# Substitutions in a minibinder against a cupin type-2 domain protein

The target was a cupin type-2 domain-containing protein from Actinomycetota.

Target sequence: MGHRVITPREQAWQTRPHADGEPARHVTELSEVAGMRHVRANVWRYEPGAAGRRHRHSTQDETFVVLEGTLSIYLGEPPERRDVPAGSLVHVTAGTPLQSVNHGDEDLVVYAHGWPPEDHHAELLDSAV

Starting binder sequence: MKKLTPEQLAKLERQRQYYVYDGKKYYLAPDGKGFKIYDSKGDLVATIKGVRNADDIPLPELK

In silico complex, binder last:
Amino acid sequence: MGHRVITPREQAWQTRPHADGEPARHVTELSEVAGMRHVRANVWRYEPGAAGRRHRHSTQDETFVVLEGTLSIYLGEPPERRDVPAGSLVHVTAGTPLQSVNHGDEDLVVYAHGWPPEDHHAELLDSAV
Amino acid sequence: MKKLTPEQLAKLERQRQYYVYDGKKYYLAPDGKGFKIYDSKGDLVATIKGVRNADDIPLPELK
């Protein structure tokens, strides 16, 4: 039994791998920070132009909530681009390819979680961008 | 496992599975819960075991 509150000032960002000169993505792993046992959750900050990797999960559903900026998300096969503003919720069921991108000129901040947690890497797919 | 073909390197490029260290490009292939790291010629240069992202790879260990 317990609880955690994490304010924006308390977030510790960890930069994910990227090529020199390309925009970066930063993550706060909420599951670890908050001690979540049944959900894998993160907050992501995508610099302008940053792209995630296109992937799909075999068993995990993913949900995104856009906190700041505009999320460009490429969904399905073939990929369909949707641009969704802050306040939007996107739910992606297991098996559906997805890729998150910041095509904007400001930071994109997005909450993401997956249920159930998986014990292996998602299947990586060719990038839509 | 030891050497990737040009087609395999091209696949990792399309998947954005790479980074640059000391001016050289390296590719990451998933390997269980870790990664195998290859140079631009496709030669294996490191195997990283365990659950870590590439941010956690100490740069000197790639030498």

All structures and binding effects were computed, and none was measured.

## The binder's first helix and loops

Design 1 introduced Gln15Leu and Arg52Tyr into the starting binder, the initial incumbent, and came out behind in the prediction. The substitutions put a nonpolar side chain in the first helix and an aromatic ring in a loop. Neither binder could be placed reliably on the target, so no contact explained the difference.

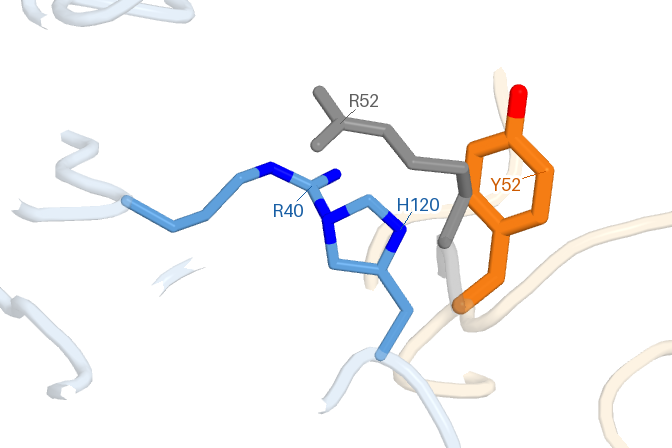
Arg52Tyr near target Arg40 and His120, with the old binder laid onto the new pose, the old side chain gray, the new one orange and target residues blue. Only one of the repeated predictions is pictured each time, with dashes for its possible hydrogen bonds; a bond that most other predictions lack is treated as absent in the text.

Design 2 carried Arg16Leu and Asp55Pro, and computed binding went down. Both loop positions lost a charge, and proline also restricts the backbone, but the binder's placement remained uncertain.

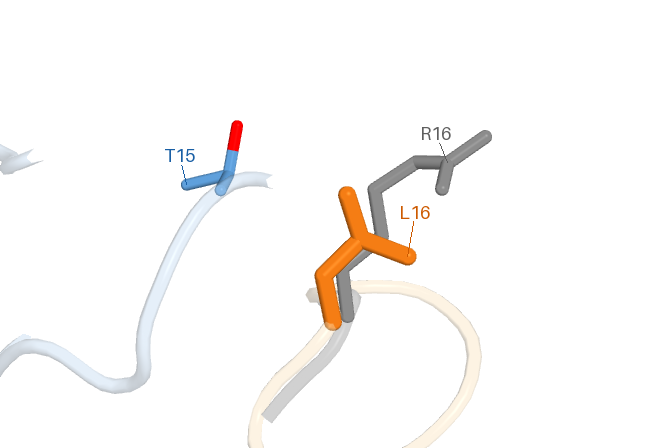
Arg16Leu near target Thr15, with the old binder laid onto the new pose.

In design 3, Arg14Val and Gly34Leu were predicted to destabilize the complex. Valine is a poor helix former, and leucine added bulk to the third strand, although no dependable binding geometry linked either property to the result.

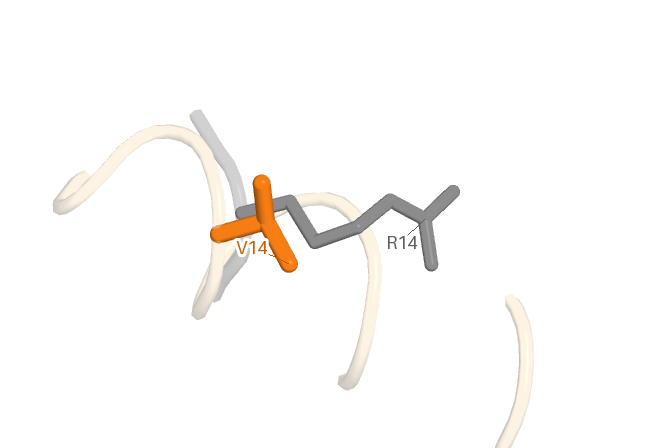
Arg14Val, with the old binder laid onto the new pose and no target residue close enough to draw.

Design 4, with Gly32Asn and Lys33Trp, came out behind in the prediction. These neighboring loop residues lost a flexible glycine and a positive charge, and the binder still had no well-defined position.

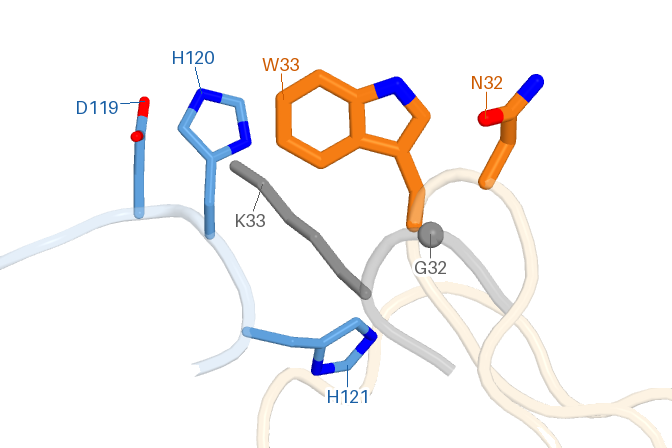
Gly32Asn and Lys33Trp with target Asp119, His120 and His121.

With Arg14Glu and Gln15Met in design 5, computed binding fell. Reversing one helix charge and making its neighbor nonpolar yielded no contacts firm enough to interpret.

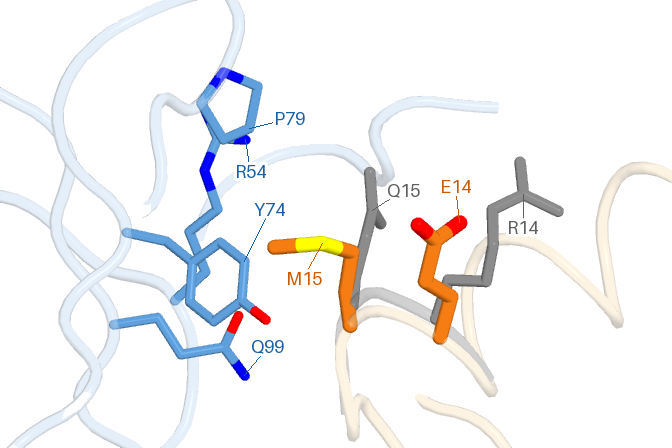
Arg14Glu and Gln15Met near target Arg54, Tyr74, Pro79 and Gln99, with the old binder laid onto the new pose.

Design 6 paired Arg16Pro with Gln17Asp and was predicted to destabilize the complex. The loop after the helix became more constrained and more acidic, but its place on the target was unresolved. The starting binder remained the incumbent.

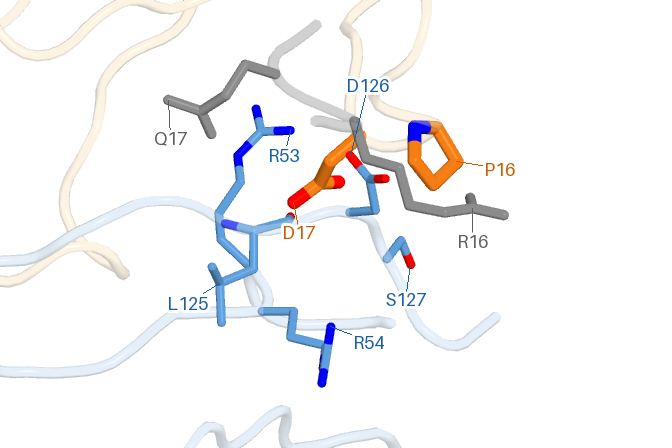
Arg16Pro and Gln17Asp near target Arg53, Arg54 and Leu125 to Ser127, with the old binder laid onto the new pose.

## The binder's strands and target His18 to Asp20

Design 7 combined Val20Ser with Arg52Tyr and came out far ahead in the prediction, becoming the incumbent. The binder now adopted a well-defined pose. Ser20, in its first strand, formed a main-chain hydrogen bond with target His18 and lay against target Ala19 and Asp20. Its hydroxyl also bonded to the backbone of that aspartate, which valine's side chain cannot do. The backbone of binder Tyr52 hydrogen-bonded to target His121. Tyr52 had also appeared in design 1, but beside Leu15, so neither substitution could be credited alone.

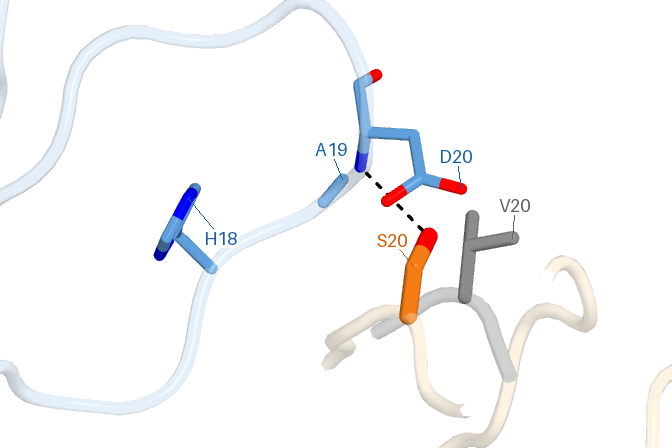
Val20Ser with target His18, Ala19 and Asp20.

Design 8 carried Ser20Gln and Asp56Thr, and computed binding dropped sharply. Gln20 kept the contacts that serine had made. In a binder loop, Asp56 had formed salt bridges with target Arg16 and Arg40, whereas neutral threonine only grazed them. Losing these bridges was the likelier cause, even though the change also removed a like-charge pairing with target Glu29.

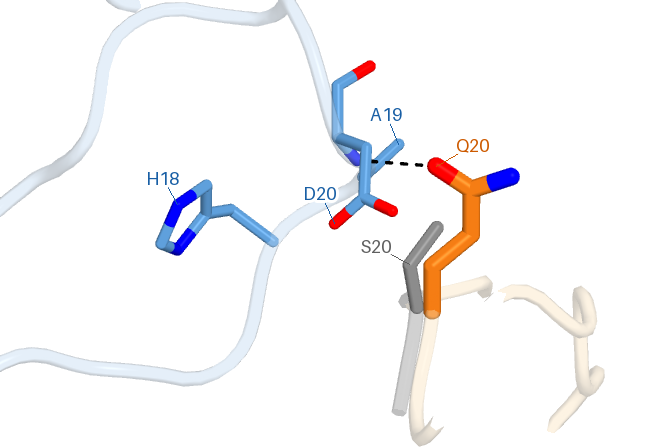
Ser20Gln with target His18, Ala19 and Asp20.

In design 9, Arg16Tyr and Ile57Tyr were predicted to destabilize the complex greatly. Binder Arg16 had formed a salt bridge with target Glu22 and rested on target Ser127, while binder Ile57 had only brushed target Arg16 and Pro17. The variant could not be placed reliably, perhaps because of the lost charge pair or the bulk of the new rings.

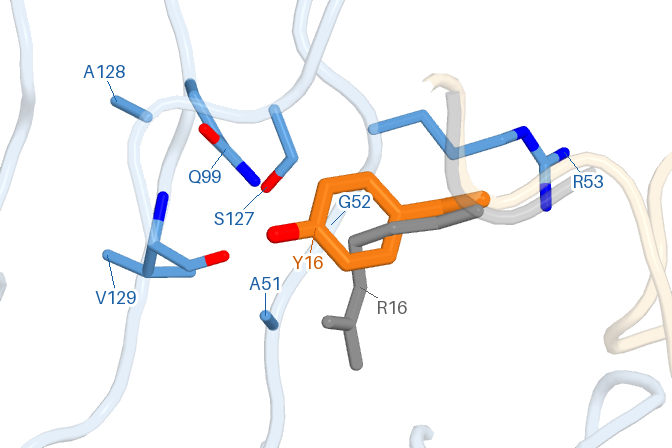
Arg16Tyr near target Ala51 to Arg53, Gln99 and Ser127 to Val129, with the variant laid onto the earlier pose.

Design 10, bearing Ser20Glu and Leu28Tyr, came out behind in the prediction. Glu20 preserved the main-chain bond to target His18, but lost the bond to the backbone of target Asp20 and brought a negative charge close to that acidic residue. This mismatch plausibly explained the decline. In the second strand, Tyr28 made only marginal contact with target Arg53, where leucine had made no lasting contact.

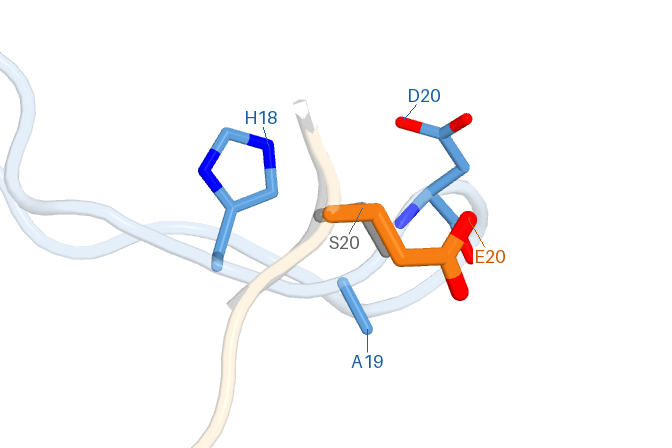
Ser20Glu with target His18, Ala19 and Asp20.

With Lys2Glu and Asp31Asn in design 11, computed binding went up, and both were carried forward in the new incumbent. Binder position 2 had no persistent target contact before or after, and position 31, in the second strand, only skimmed target His121 in either form. The contacts did not account for the gain.

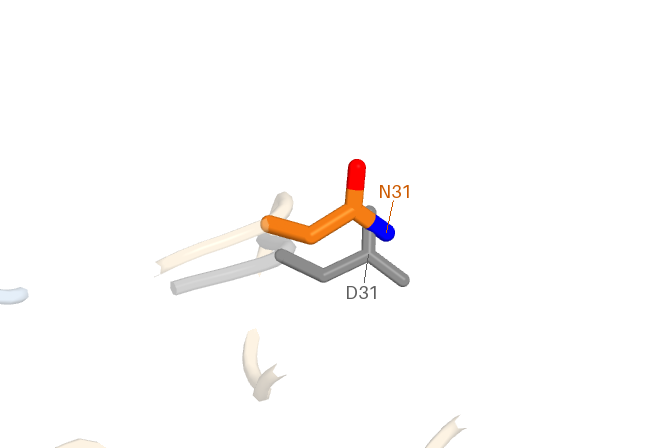
Asp31Asn, with no target residue close enough to draw.

## The target's charged residues

Design 12 introduced Arg14Lys and Ser20Phe and fell far behind in the prediction. Binder Arg14 had packed against target Asp126, formed a salt bridge with it and made a main-chain hydrogen bond with target Ser127. The variant had no dependable pose. Lysine keeps the charge but offers fewer hydrogen-bonding options, and phenylalanine replaces serine's hydroxyl with a large ring, so either could have been responsible.

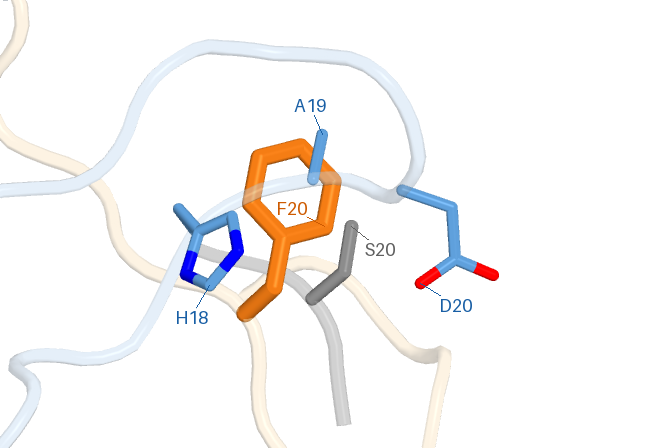
Ser20Phe with target His18, Ala19 and Asp20.

Ser20Lys and Pro30Ala, in design 13, were predicted to destabilize the complex severely. Binder Pro30 had rested against target His121 and Leu124, and alanine offers less surface for such packing. Lysine might in principle have paired with target Asp20, but the binder's position became too uncertain to show any such contact.

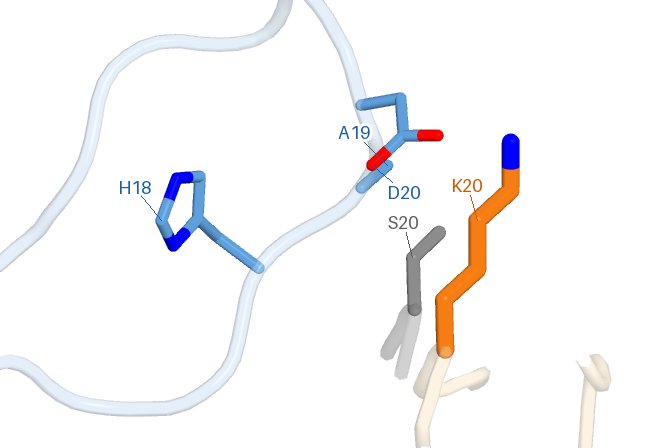
Ser20Lys with target His18, Ala19 and Asp20.

Design 14 carried Arg14Glu and Asp55Glu, and computed binding went down steeply. Binder Asp55 had formed salt bridges with target Arg25 and Arg53, packed against target Arg16 and Trp44, and bonded through its backbone to that Arg16. The variant lost its defined placement. The longer glutamate may have fitted this site poorly, while binder Glu14 would have faced a like charge in target Asp126.

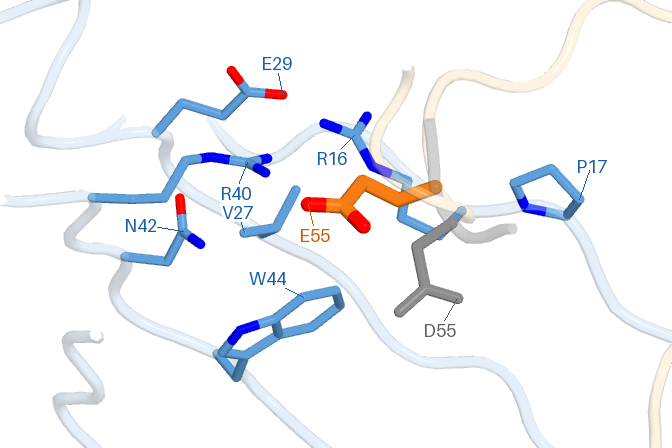
Asp55Glu near target Arg16, Pro17, Val27, Glu29, Arg40, Asn42 and Trp44, with the variant laid onto the earlier pose.

In design 15, Arg16Glu with Ser20Ile came out far behind in the prediction. Binder Arg16 had paired with target Glu22, rested on target Ser127 and bonded through its backbone to target Arg53. No reliable pose remained, possibly because glutamate would repel target Glu22 and isoleucine lacks serine's hydroxyl.

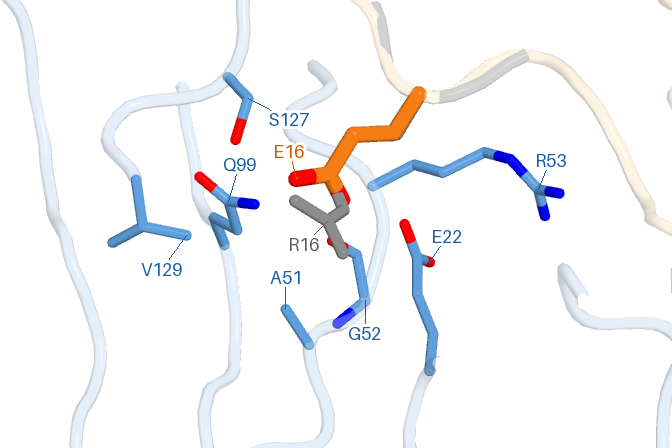
Arg16Glu near target Glu22, Ala51 to Arg53, Gln99, Ser127 and Val129, with the variant laid onto the earlier pose.

## Around target Pro17, His121 and Arg40

Design 16 combined Tyr19Phe with Lys33Ala, and computed binding fell markedly. In the first strand, Phe19 lay against target Pro17 and His18 as tyrosine had. Ala33 came into faint contact with target His121, where lysine had made no stable contact. The larger changes were elsewhere: binder Pro30 and Phe35 stopped packing against target His121, and binder Gly34 lost its backbone bond to it. Binder Ala54 gained packing with target Leu124, and binder Asp55 a bond to the backbone of target Arg53. These apparently did not compensate, and the shift could not be assigned to either substitution.

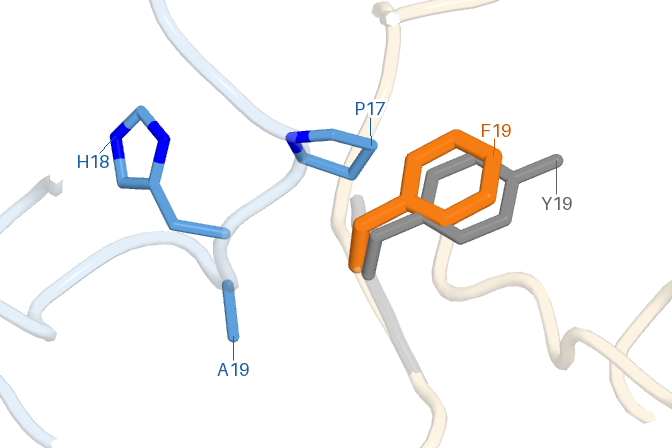
Tyr19Phe with target Pro17, His18 and Ala19.

Design 17, with Ser20Ile and Asn31Tyr, was predicted to destabilize the complex substantially. Ile20 packed against target His18 and Ala19 but made none of serine's hydrogen bonds, and Tyr31 stayed at the fringe of target His121. Binder Tyr18 lost its contacts with target Ala19 and Glu22 and gained a backbone bond to target Arg53, while binder Tyr52 gained packing with target Glu118. The pattern suggested that the first strand had loosened from its target loop.

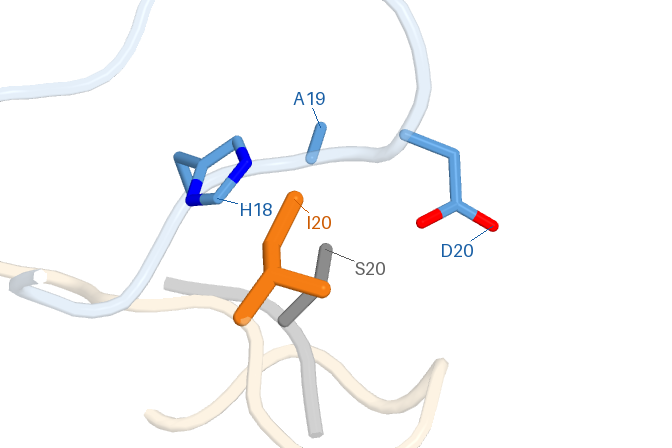
Ser20Ile with target His18, Ala19 and Asp20.

Design 18 introduced Pro30Leu and Asp56Trp and came out far behind in the prediction. The binder could no longer be positioned with confidence. Tryptophan cannot replace aspartate's salt bridges to target Arg16 and Arg40, and leucine may have disturbed proline's fit against target His121 and Leu124.

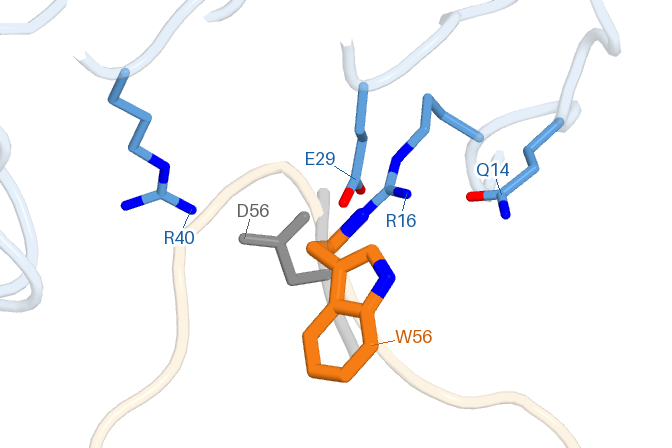
Asp56Trp with target Gln14, Arg16, Glu29 and Arg40.

## The complex as a whole

Design 11 was the best overall, carrying Lys2Glu, Val20Ser, Asp31Asn and Arg52Tyr. It had a confidently modelled interface and came out far ahead of the starting binder in the prediction.

Final binder sequence: MEKLTPEQLAKLERQRQYYSYDGKKYYLAPNGKGFKIYDSKGDLVATIKGVYNADDIPLPELK

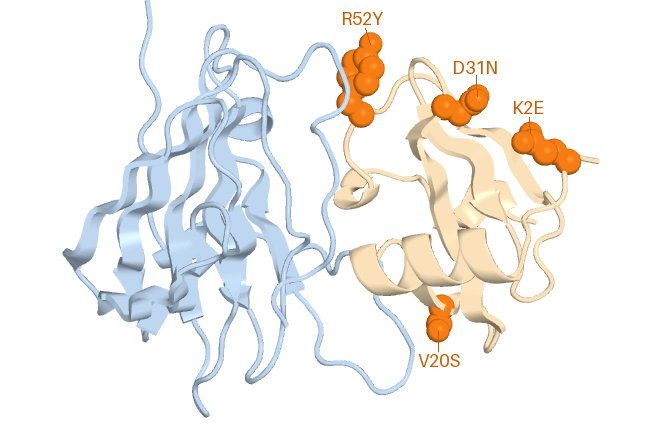
The final complex, with the target pale blue, the binder pale orange and side chains that differ from the start as orange spheres.

Because substitutions were made in pairs, the preferences at single positions were inferences. Along the target loop from Pro17 to Glu22, the predictions favored a binder strand with Tyr18 hydrogen-bonding to target Glu22, Tyr19 resting on target Pro17 and His18, and a small hydrogen-bonding side chain at position 20. Every design that replaced Ser20 came out behind, although glutamine kept its contacts.

The predictions also favored matched charges: arginines at binder positions 14 and 16 for target Asp126 and Glu22, and aspartates at 55 and 56 for target Arg25, Arg53, Arg16 and Arg40. Target His121 was held by packing from binder Pro30, Phe35 and Tyr52, and by backbone bonds from binder Gly32, Gly34 and Tyr52. Binder Gln15, Gln17 and Pro30 covered target Leu124.

The changes to avoid, according to the predictions, were removing or reversing those charges, placing an acidic, bulky or nonpolar side chain at binder position 20, and disturbing the contacts around target His121. Even conservative exchanges, including Arg14Lys, Asp55Glu and Tyr19Phe, appeared in designs with large predicted losses.